User: The target is the cytotoxic translational repressor of a toxin-antitoxin stability system from the Parcubacteria group, possibly one domain of it.

Target sequence: MDSTEKLLRKISKDDRAILNKLTDDLQVPLLRKNMDILKLADSDYFRVRKGKFRAIFHFEGKEAIVDSVRLRNEKTYRDL

Starting antibody Fv, with heavy (HC) and light (LC) chains each numbered sequentially: VH: EVQLQQSGAELVKAGASVKLSCPASGLTIKSRYMHWVKQRPEQGLEWIGRILPLFGNEKFDPKFQGKATITADTSSNTAYLQLSSLTSEDTAVYYCARLSNYRMGYWGQGTTLTVSS VL: DIQMTQSSSSFSVSLGDRVTITCKATEDIYEYLAWYQQKPGSAPRLLISGANELQTGVPSRFSGSGSGKDYTLSITSLQTEDVATYYCQQNLNLVWTFGGGTKLEIK

The predicted pose of the binder on its target:
Amino acid sequence: MDSTEKLLRKISKDDRAILNKLTDDLQVPLLRKNMDILKLADSDYFRVRKGKFRAIFHFEGKEAIVDSVRLRNEKTYRDL
Amino acid sequence: EVQLQQSGAELVKAGASVKLSCPASGLTIKSRYMHWVKQRPEQGLEWIGRILPLFGNEKFDPKFQGKATITADTSSNTAYLQLSSLTSEDTAVYYCARLSNYRMGYWGQGTTLTVSS
Amino acid sequence: DIQMTQSSSSFSVSLGDRVTITCKATEDIYEYLAWYQQKPGSAPRLLISGANELQTGVPSRFSGSGSGKDYTLSITSLQTEDVATYYCQQNLNLVWTFGGGTKLEIK
Repeated sequence: MDSTEKLLRKISKDDRAILNKLTDDLQVPLLRKNMDILKLADSDYFRVRKGKFRAIFHFEGKEAIVDSVRLRNEKTYRDL
Repeated sequence: EVQLQQSGAELVKAGASVKLSCPASGLTIKSRYMHWVKQRPEQGLEWIGRILPLFGNEKFDPKFQGKATITADTSSNTAYLQLSSLTSEDTAVYYCARLSNYRMGYWGQGTTLTVSS
Repeated sequence: DIQMTQSSSSFSVSLGDRVTITCKATEDIYEYLAWYQQKPGSAPRLLISGANELQTGVPSRFSGSGSGKDYTLSITSLQTEDVATYYCQQNLNLVWTFGGGTKLEIK
């Protein structure tokens, strides 16, 4: 069971709604341009952040293909 | 080669439920949106809904809310359409489909559902 | 909810004709528009995606155009095998809506 599947078993219904919206919005160019997206160095992959989540995706044509989702483990954790 | 090889024809009694399958080959569906379309005899195409298998992220046309359930099994690379409380209005061909915005539309061959009284 | 209207349910056509089929959306769909051909007993065949992107293996006599709410499919020299029903479809926001279809019939 990969890390994305493990995460999905642990998150609330409200958190799933955030993930659903995140992946759907990635498919819409007008919405995508306002999202927190960064191209990962030396790759064809991108990272998008929303709320407590970070997702890795790549493009096939105009379609964003979500490869994985993880908790953001950046400065929010460290501020505790 | 991508193929959506839908399950065979179904004859089902009114009031029952049915589950139609769409195993995919040549494409991993886990991170890709899979759609279902209905076509009654001599009628147009009606979008039922779609799923992103990775999350079970589904959406339906309002007229199919409560009628249709869309699921997927990423381990078998198969999308499913379940129809409940069948009536004669549900007699149709059901297609699974995927559209790449750039290059490729993939349509299954369709599954004919006949609902008998 | 975006709805798609094809203004004619059928056209009577002759071989060699230029045929134009129109499709109107209730909202801007930003060229997220596909055209399908369907013959009796077969699944729909994707002809054009992105309003104007011809699919591999589709004859060049087919073309698509349009923007905003108004889109067209053109066949510049109708062939016998082009007699079919044609559907437009919007695919913005991962929700599909089909037009009602336009059937081409030989005069």

Model: All structures and binding effects here are computed predictions, not measurements.

User: Is the first step, HC Tyr33→Lys + LC Leu94→Phe, an improvement or a regression?

Model: A large predicted regression, so the starting design remains the reference. HC Tyr33 in CDR-H1 hydrogen-bonds to target Asp24 and the Thr23 backbone and rests against Gln27, while LC Leu94 in CDR-L3 touches Asp24 and Gln27. The variant cannot be placed reliably, leaving the cause unclear.

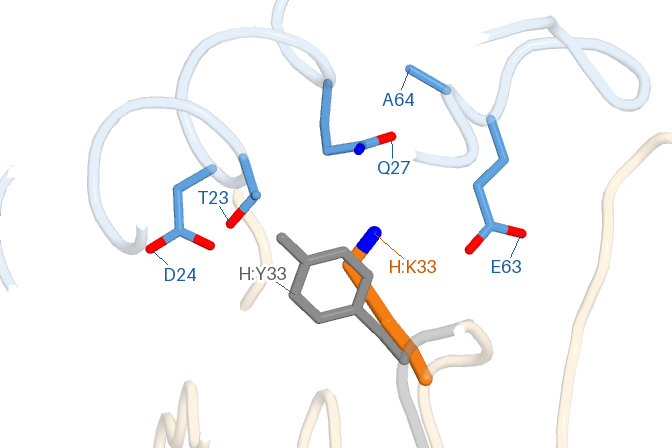
HC Tyr33→Lys near target Thr23, Asp24 and Gln27, with the old side chain gray, the new one orange and target residues blue. These views use one predicted model apiece and draw its polar contacts as dashes; the text goes by what most predictions agree on, which may be fewer bonds.

User: Would HC Phe55→Ser + LC Tyr30→Gly mature affinity?

Model: No, predicted affinity stays about flat. In CDR-H2, serine gives up the ring's contacts with target Leu8, Leu19, Thr23, Val66 and Val69, but keeps the backbone hydrogen bond to Arg16 and adds a bond to Asn20. Glycine in CDR-L1 loses target Leu30. Neither ring seems essential, and the reference stands.

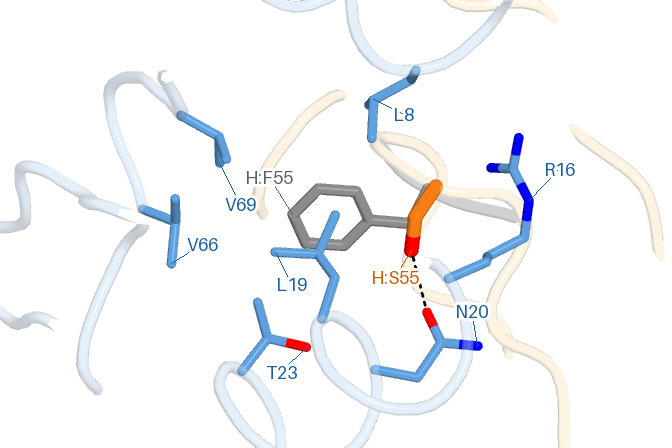
HC Phe55→Ser among target Leu8, Arg16, Leu19, Asn20 and Thr23.

User: Tell me if HC Tyr33→Asp compromises binding.

Model: No, modelled binding is essentially intact, though the replacement is not adopted. Aspartate loses the tyrosine's contacts and sits near the like charge of target Glu63. LC Leu94 gains target Val28, but the contacts do not really explain this tolerance.

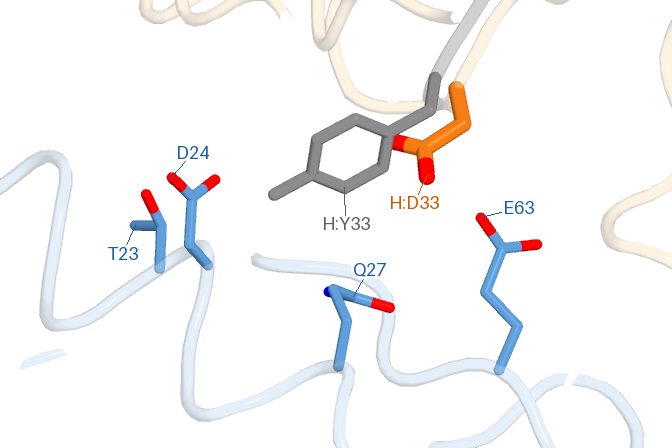
HC Tyr33→Asp beside target Thr23, Asp24, Gln27 and Glu63.

User: Does HC Leu99→Met bind more or less avidly than the reference?

Model: Less avidly, by prediction, so leucine stays. Either side chain at this CDR-H3 position only grazes target Glu63. Elsewhere, HC Leu52 loses target Thr23 and HC Asn57 loses hydrogen bonds to Asn20 and Thr23, suggesting an indirect effect.

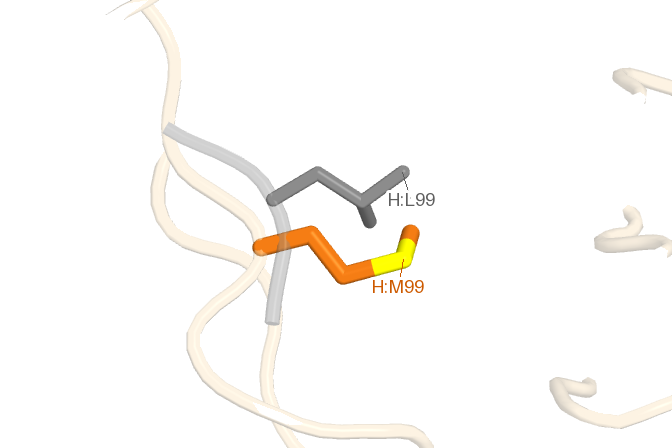
HC Leu99→Met, with no target residue close enough to draw.

User: Is HC Ser31→Thr + HC Ser100→Thr an improvement or a regression?

Model: A predicted regression, and both are dropped. HC Ser31 in CDR-H1 hydrogen-bonds to the backbone of target Val66, whereas threonine merely brushes Ile65 and Val66. In CDR-H3, position 100 hardly reaches target Glu63 either way. Threonine's branching may misalign the hydroxyl at 31, but neither replacement is isolated.

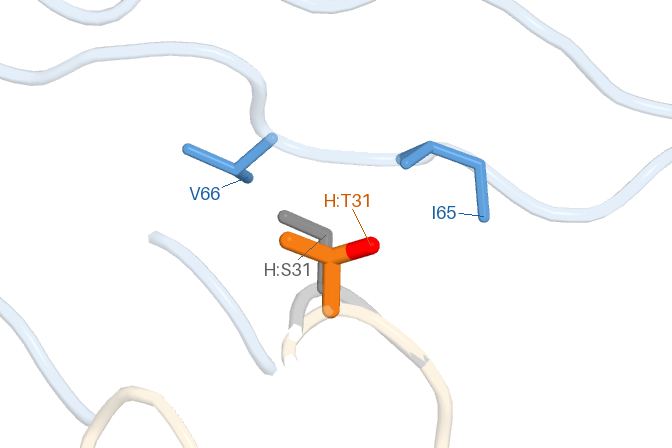
HC Ser31→Thr next to target Ile65 and Val66.

User: Would HC Lys30→His count as affinity-maturing?

Model: No, it erodes predicted affinity, so lysine stays. This CDR-H1 lysine forms salt bridges with target Asp2 and Glu5. Histidine, shorter and mostly uncharged, makes no lasting contact, and losing touch with that acidic patch probably explains the decline.

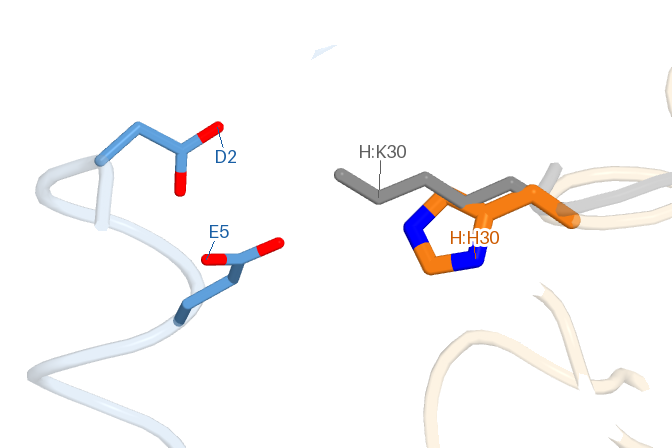
HC Lys30→His facing target Asp2 and Glu5.

User: Does HC Phe55→Leu compromise binding?

Model: No, it strengthens predicted binding and becomes the reference. Leucine keeps target Leu8, Leu19 and Thr23, along with the backbone bond to Arg16, while releasing Val66 and Val69. A smaller hydrophobic side chain may settle between these helical residues more comfortably than a rigid ring.

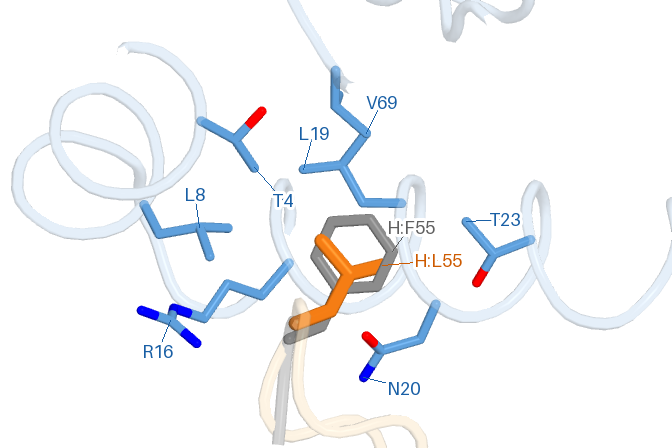
HC Phe55→Leu among target Leu8, Arg16, Leu19, Thr23 and Val69.

User: Does HC Ser100→Asp + LC Asn93→Ser bind more or less avidly?

Model: About equally avidly in the model, so neither is kept. HC Ser100 lies against target Glu63, where aspartate brings a like charge. Serine in CDR-L3 loosens the asparagine's contact with target Val28. A new salt bridge from HC Lys59 to target Asp24 may compensate.

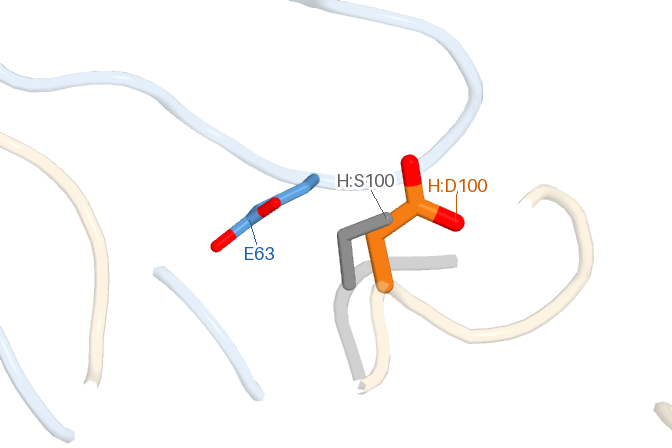
HC Ser100→Asp near target Glu63.

User: Is HC Asn101→Arg an improvement or a regression?

Model: A computed regression, and the reference holds. The CDR-H3 asparagine lightly touches target Lys62, while arginine finds no stable partner despite the acidic residues in that stretch. Its bulk or its charge may be unwelcome beside that lysine.

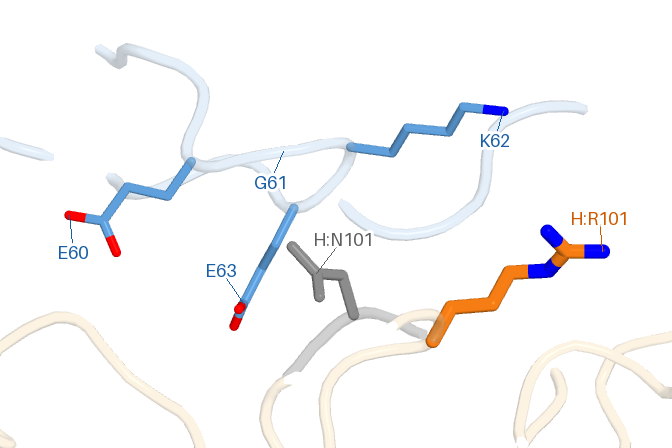
HC Asn101→Arg near target Glu60, Gly61, Lys62 and Glu63.

User: Would HC Asn57→Met mature affinity?

Model: No, predicted affinity falls sharply, so asparagine stays. From CDR-H2, it hydrogen-bonds to target Thr23, Asp24 and the Asn20 backbone. Methionine only leans on Asn20, and HC Leu55 also loses target Leu19. This helix face appears to need a compact polar group that can donate and accept hydrogen bonds.

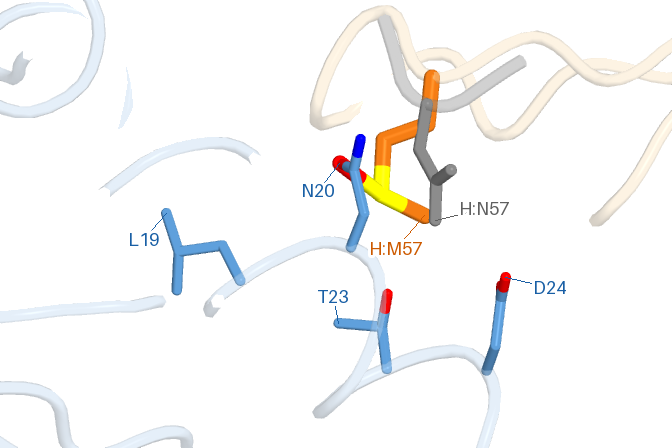
HC Asn57→Met against target Leu19, Asn20, Thr23 and Asp24.

User: Tell me if HC Tyr33→Asn + HC Leu55→Tyr compromises binding.

Model: Yes, severely in the prediction, and both are discarded. Asparagine abandons target Thr23, Asp24 and Gln27 and just skims Glu63. Tyrosine at 55 keeps leucine's contacts and adds target Val69. Since aspartate was tolerated at 33 and leucine beat phenylalanine at 55, crowding at 55 is plausible, though not isolated.

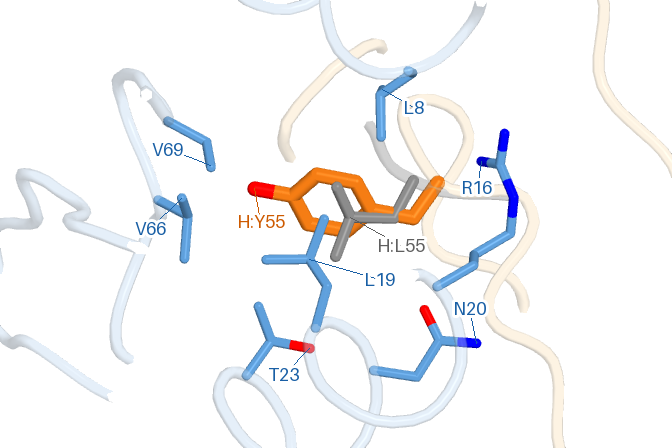
HC Leu55→Tyr among target Leu8, Leu19, Thr23 and Val69.

User: Does HC Leu54→Asn + LC Leu94→Phe bind more or less avidly?

Model: Far less avidly, as modelled, so the reference is unchanged. HC Leu54 in CDR-H2 nestles against target Thr4 and Val66, while polar asparagine scarcely reaches Leu8 and Val66. LC Phe94 retains target Asp24 and Gln27. Lost hydrophobic contact could be responsible, but Phe94 has now appeared in two large declines and is also suspect.

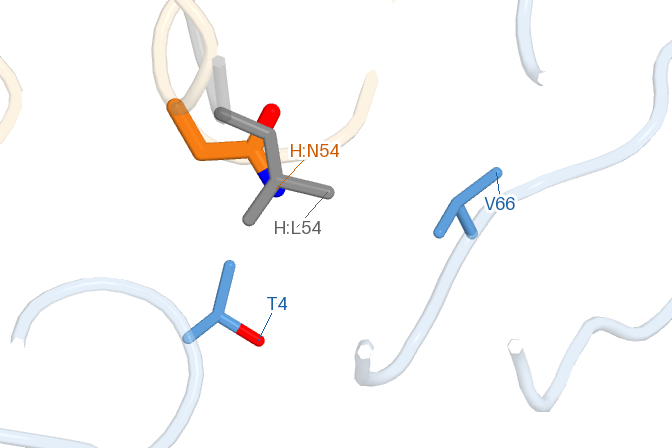
HC Leu54→Asn beside target Thr4 and Val66.

User: Is HC Ser31→Lys + HC Arg103→Pro an improvement or a regression?

Model: A predicted improvement, and both join HC Leu55 in the reference. Lysine trades the bond to the target Val66 backbone for contact with Ile65 and Asp67, where its long, positively tipped chain seems well suited. Position 103 has no consistent target contact either way, though proline might stiffen CDR-H3. LC Tyr32 gains target Lys62, while HC Lys30 loses Asp2 and HC Leu54 loses Thr4 and Val66. The credit cannot be divided.

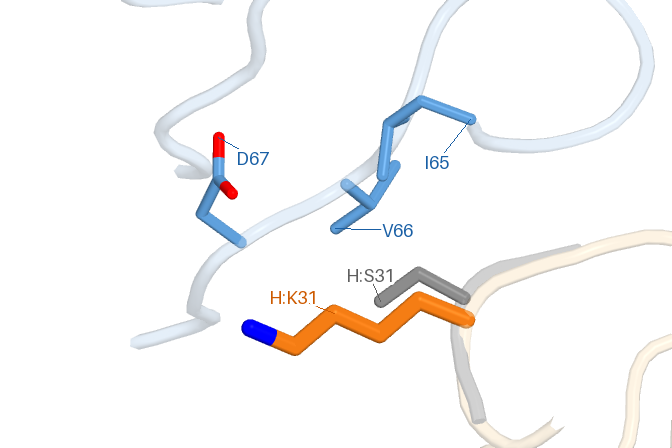
HC Ser31→Lys alongside target Ile65, Val66 and Asp67.

User: Would HC Leu54→Tyr be affinity-maturing?

Model: No, computed affinity is about level, so leucine stays. It now touches target Leu8, whereas tyrosine lies against Asp2, Thr4 and Glu5 and hydrogen-bonds to Asp2, Thr4 and the Asp67 backbone. However, HC Leu52 loses target Thr23 and HC Leu55 loses Leu19, which may cancel the gains.

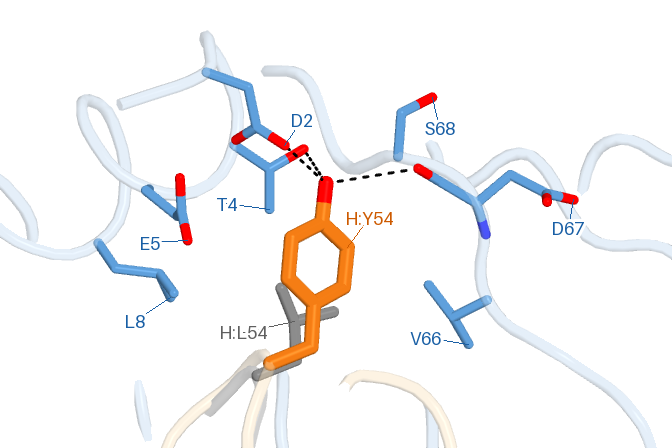
HC Leu54→Tyr near target Asp2, Thr4, Glu5, Leu8 and Asp67.

User: Does HC Lys30→Tyr + HC Tyr33→Phe compromise binding?

Model: No, predicted binding is roughly intact, but neither is carried forward. Tyrosine at 30 rests on target Glu5 in place of the salt bridge, preserving a contact that histidine lacked. Phenylalanine at 33 loses the bonds to target Thr23 and Asp24 but keeps Gln27, and adds contact and a backbone hydrogen bond with Glu63. These exchanges seem to balance.

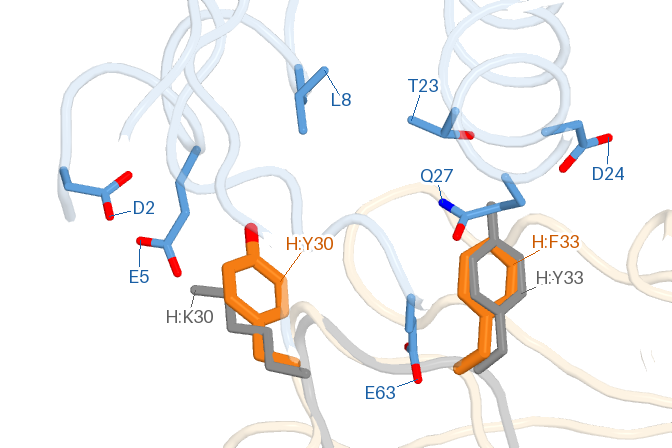
HC Lys30→Tyr + HC Tyr33→Phe with target Glu5, Thr23, Asp24, Gln27 and Glu63.

User: Which design is best overall?

Model: The one carrying HC Ser31→Lys + HC Phe55→Leu + HC Arg103→Pro, which has a confidently modelled interface and is predicted to bind far better than the start.

Its sequence: VH: EVQLQQSGAELVKAGASVKLSCPASGLTIKKRYMHWVKQRPEQGLEWIGRILPLLGNEKFDPKFQGKATITADTSSNTAYLQLSSLTSEDTAVYYCARLSNYPMGYWGQGTTLTVSS VL: DIQMTQSSSSFSVSLGDRVTITCKATEDIYEYLAWYQQKPGSAPRLLISGANELQTGVPSRFSGSGSGKDYTLSITSLQTEDVATYYCQQNLNLVWTFGGGTKLEIK

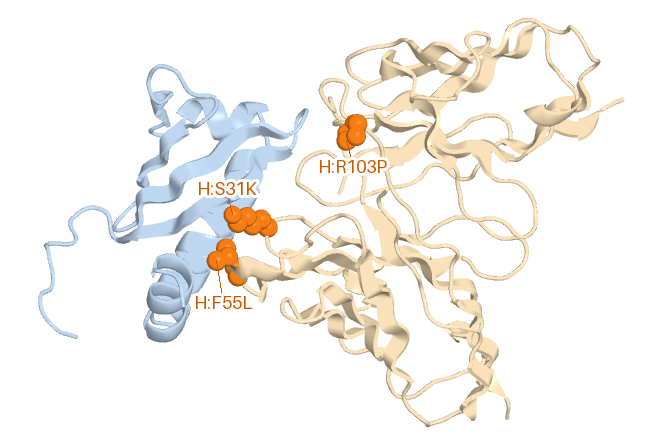
The final complex, with the target pale blue, the binder pale orange and side chains differing from the start as orange spheres.

User: What does this target want from a binder?

Model: The predictions favor a medium-sized hydrophobic side chain at HC 55 against target Leu8, Leu19 and Thr23, with asparagine at HC 57 bonding to Asn20, Thr23 and Asp24. HC 30 should reach target Glu5, as lysine does, and HC Lys31 and Pro103 are favored as a pair.

Positive residues meet the target's other acids: HC Arg32 pairs with Glu60, HC Arg50 and Lys59 with Asp24, and HC Arg98 with Glu63, although none was varied. LC Tyr32, Leu92 and Leu94 add contacts around target Gln27 and Pro29. HC 33 tolerates some change, and HC 54 accepts leucine or tyrosine.

The predictions argue against methionine at HC 57 or 99, histidine at HC 30 and arginine at HC 101. LC Phe94, HC Tyr55 and HC Asn54 warrant caution, though each appears only in paired replacements. Extra contacts alone do not ensure better predicted binding.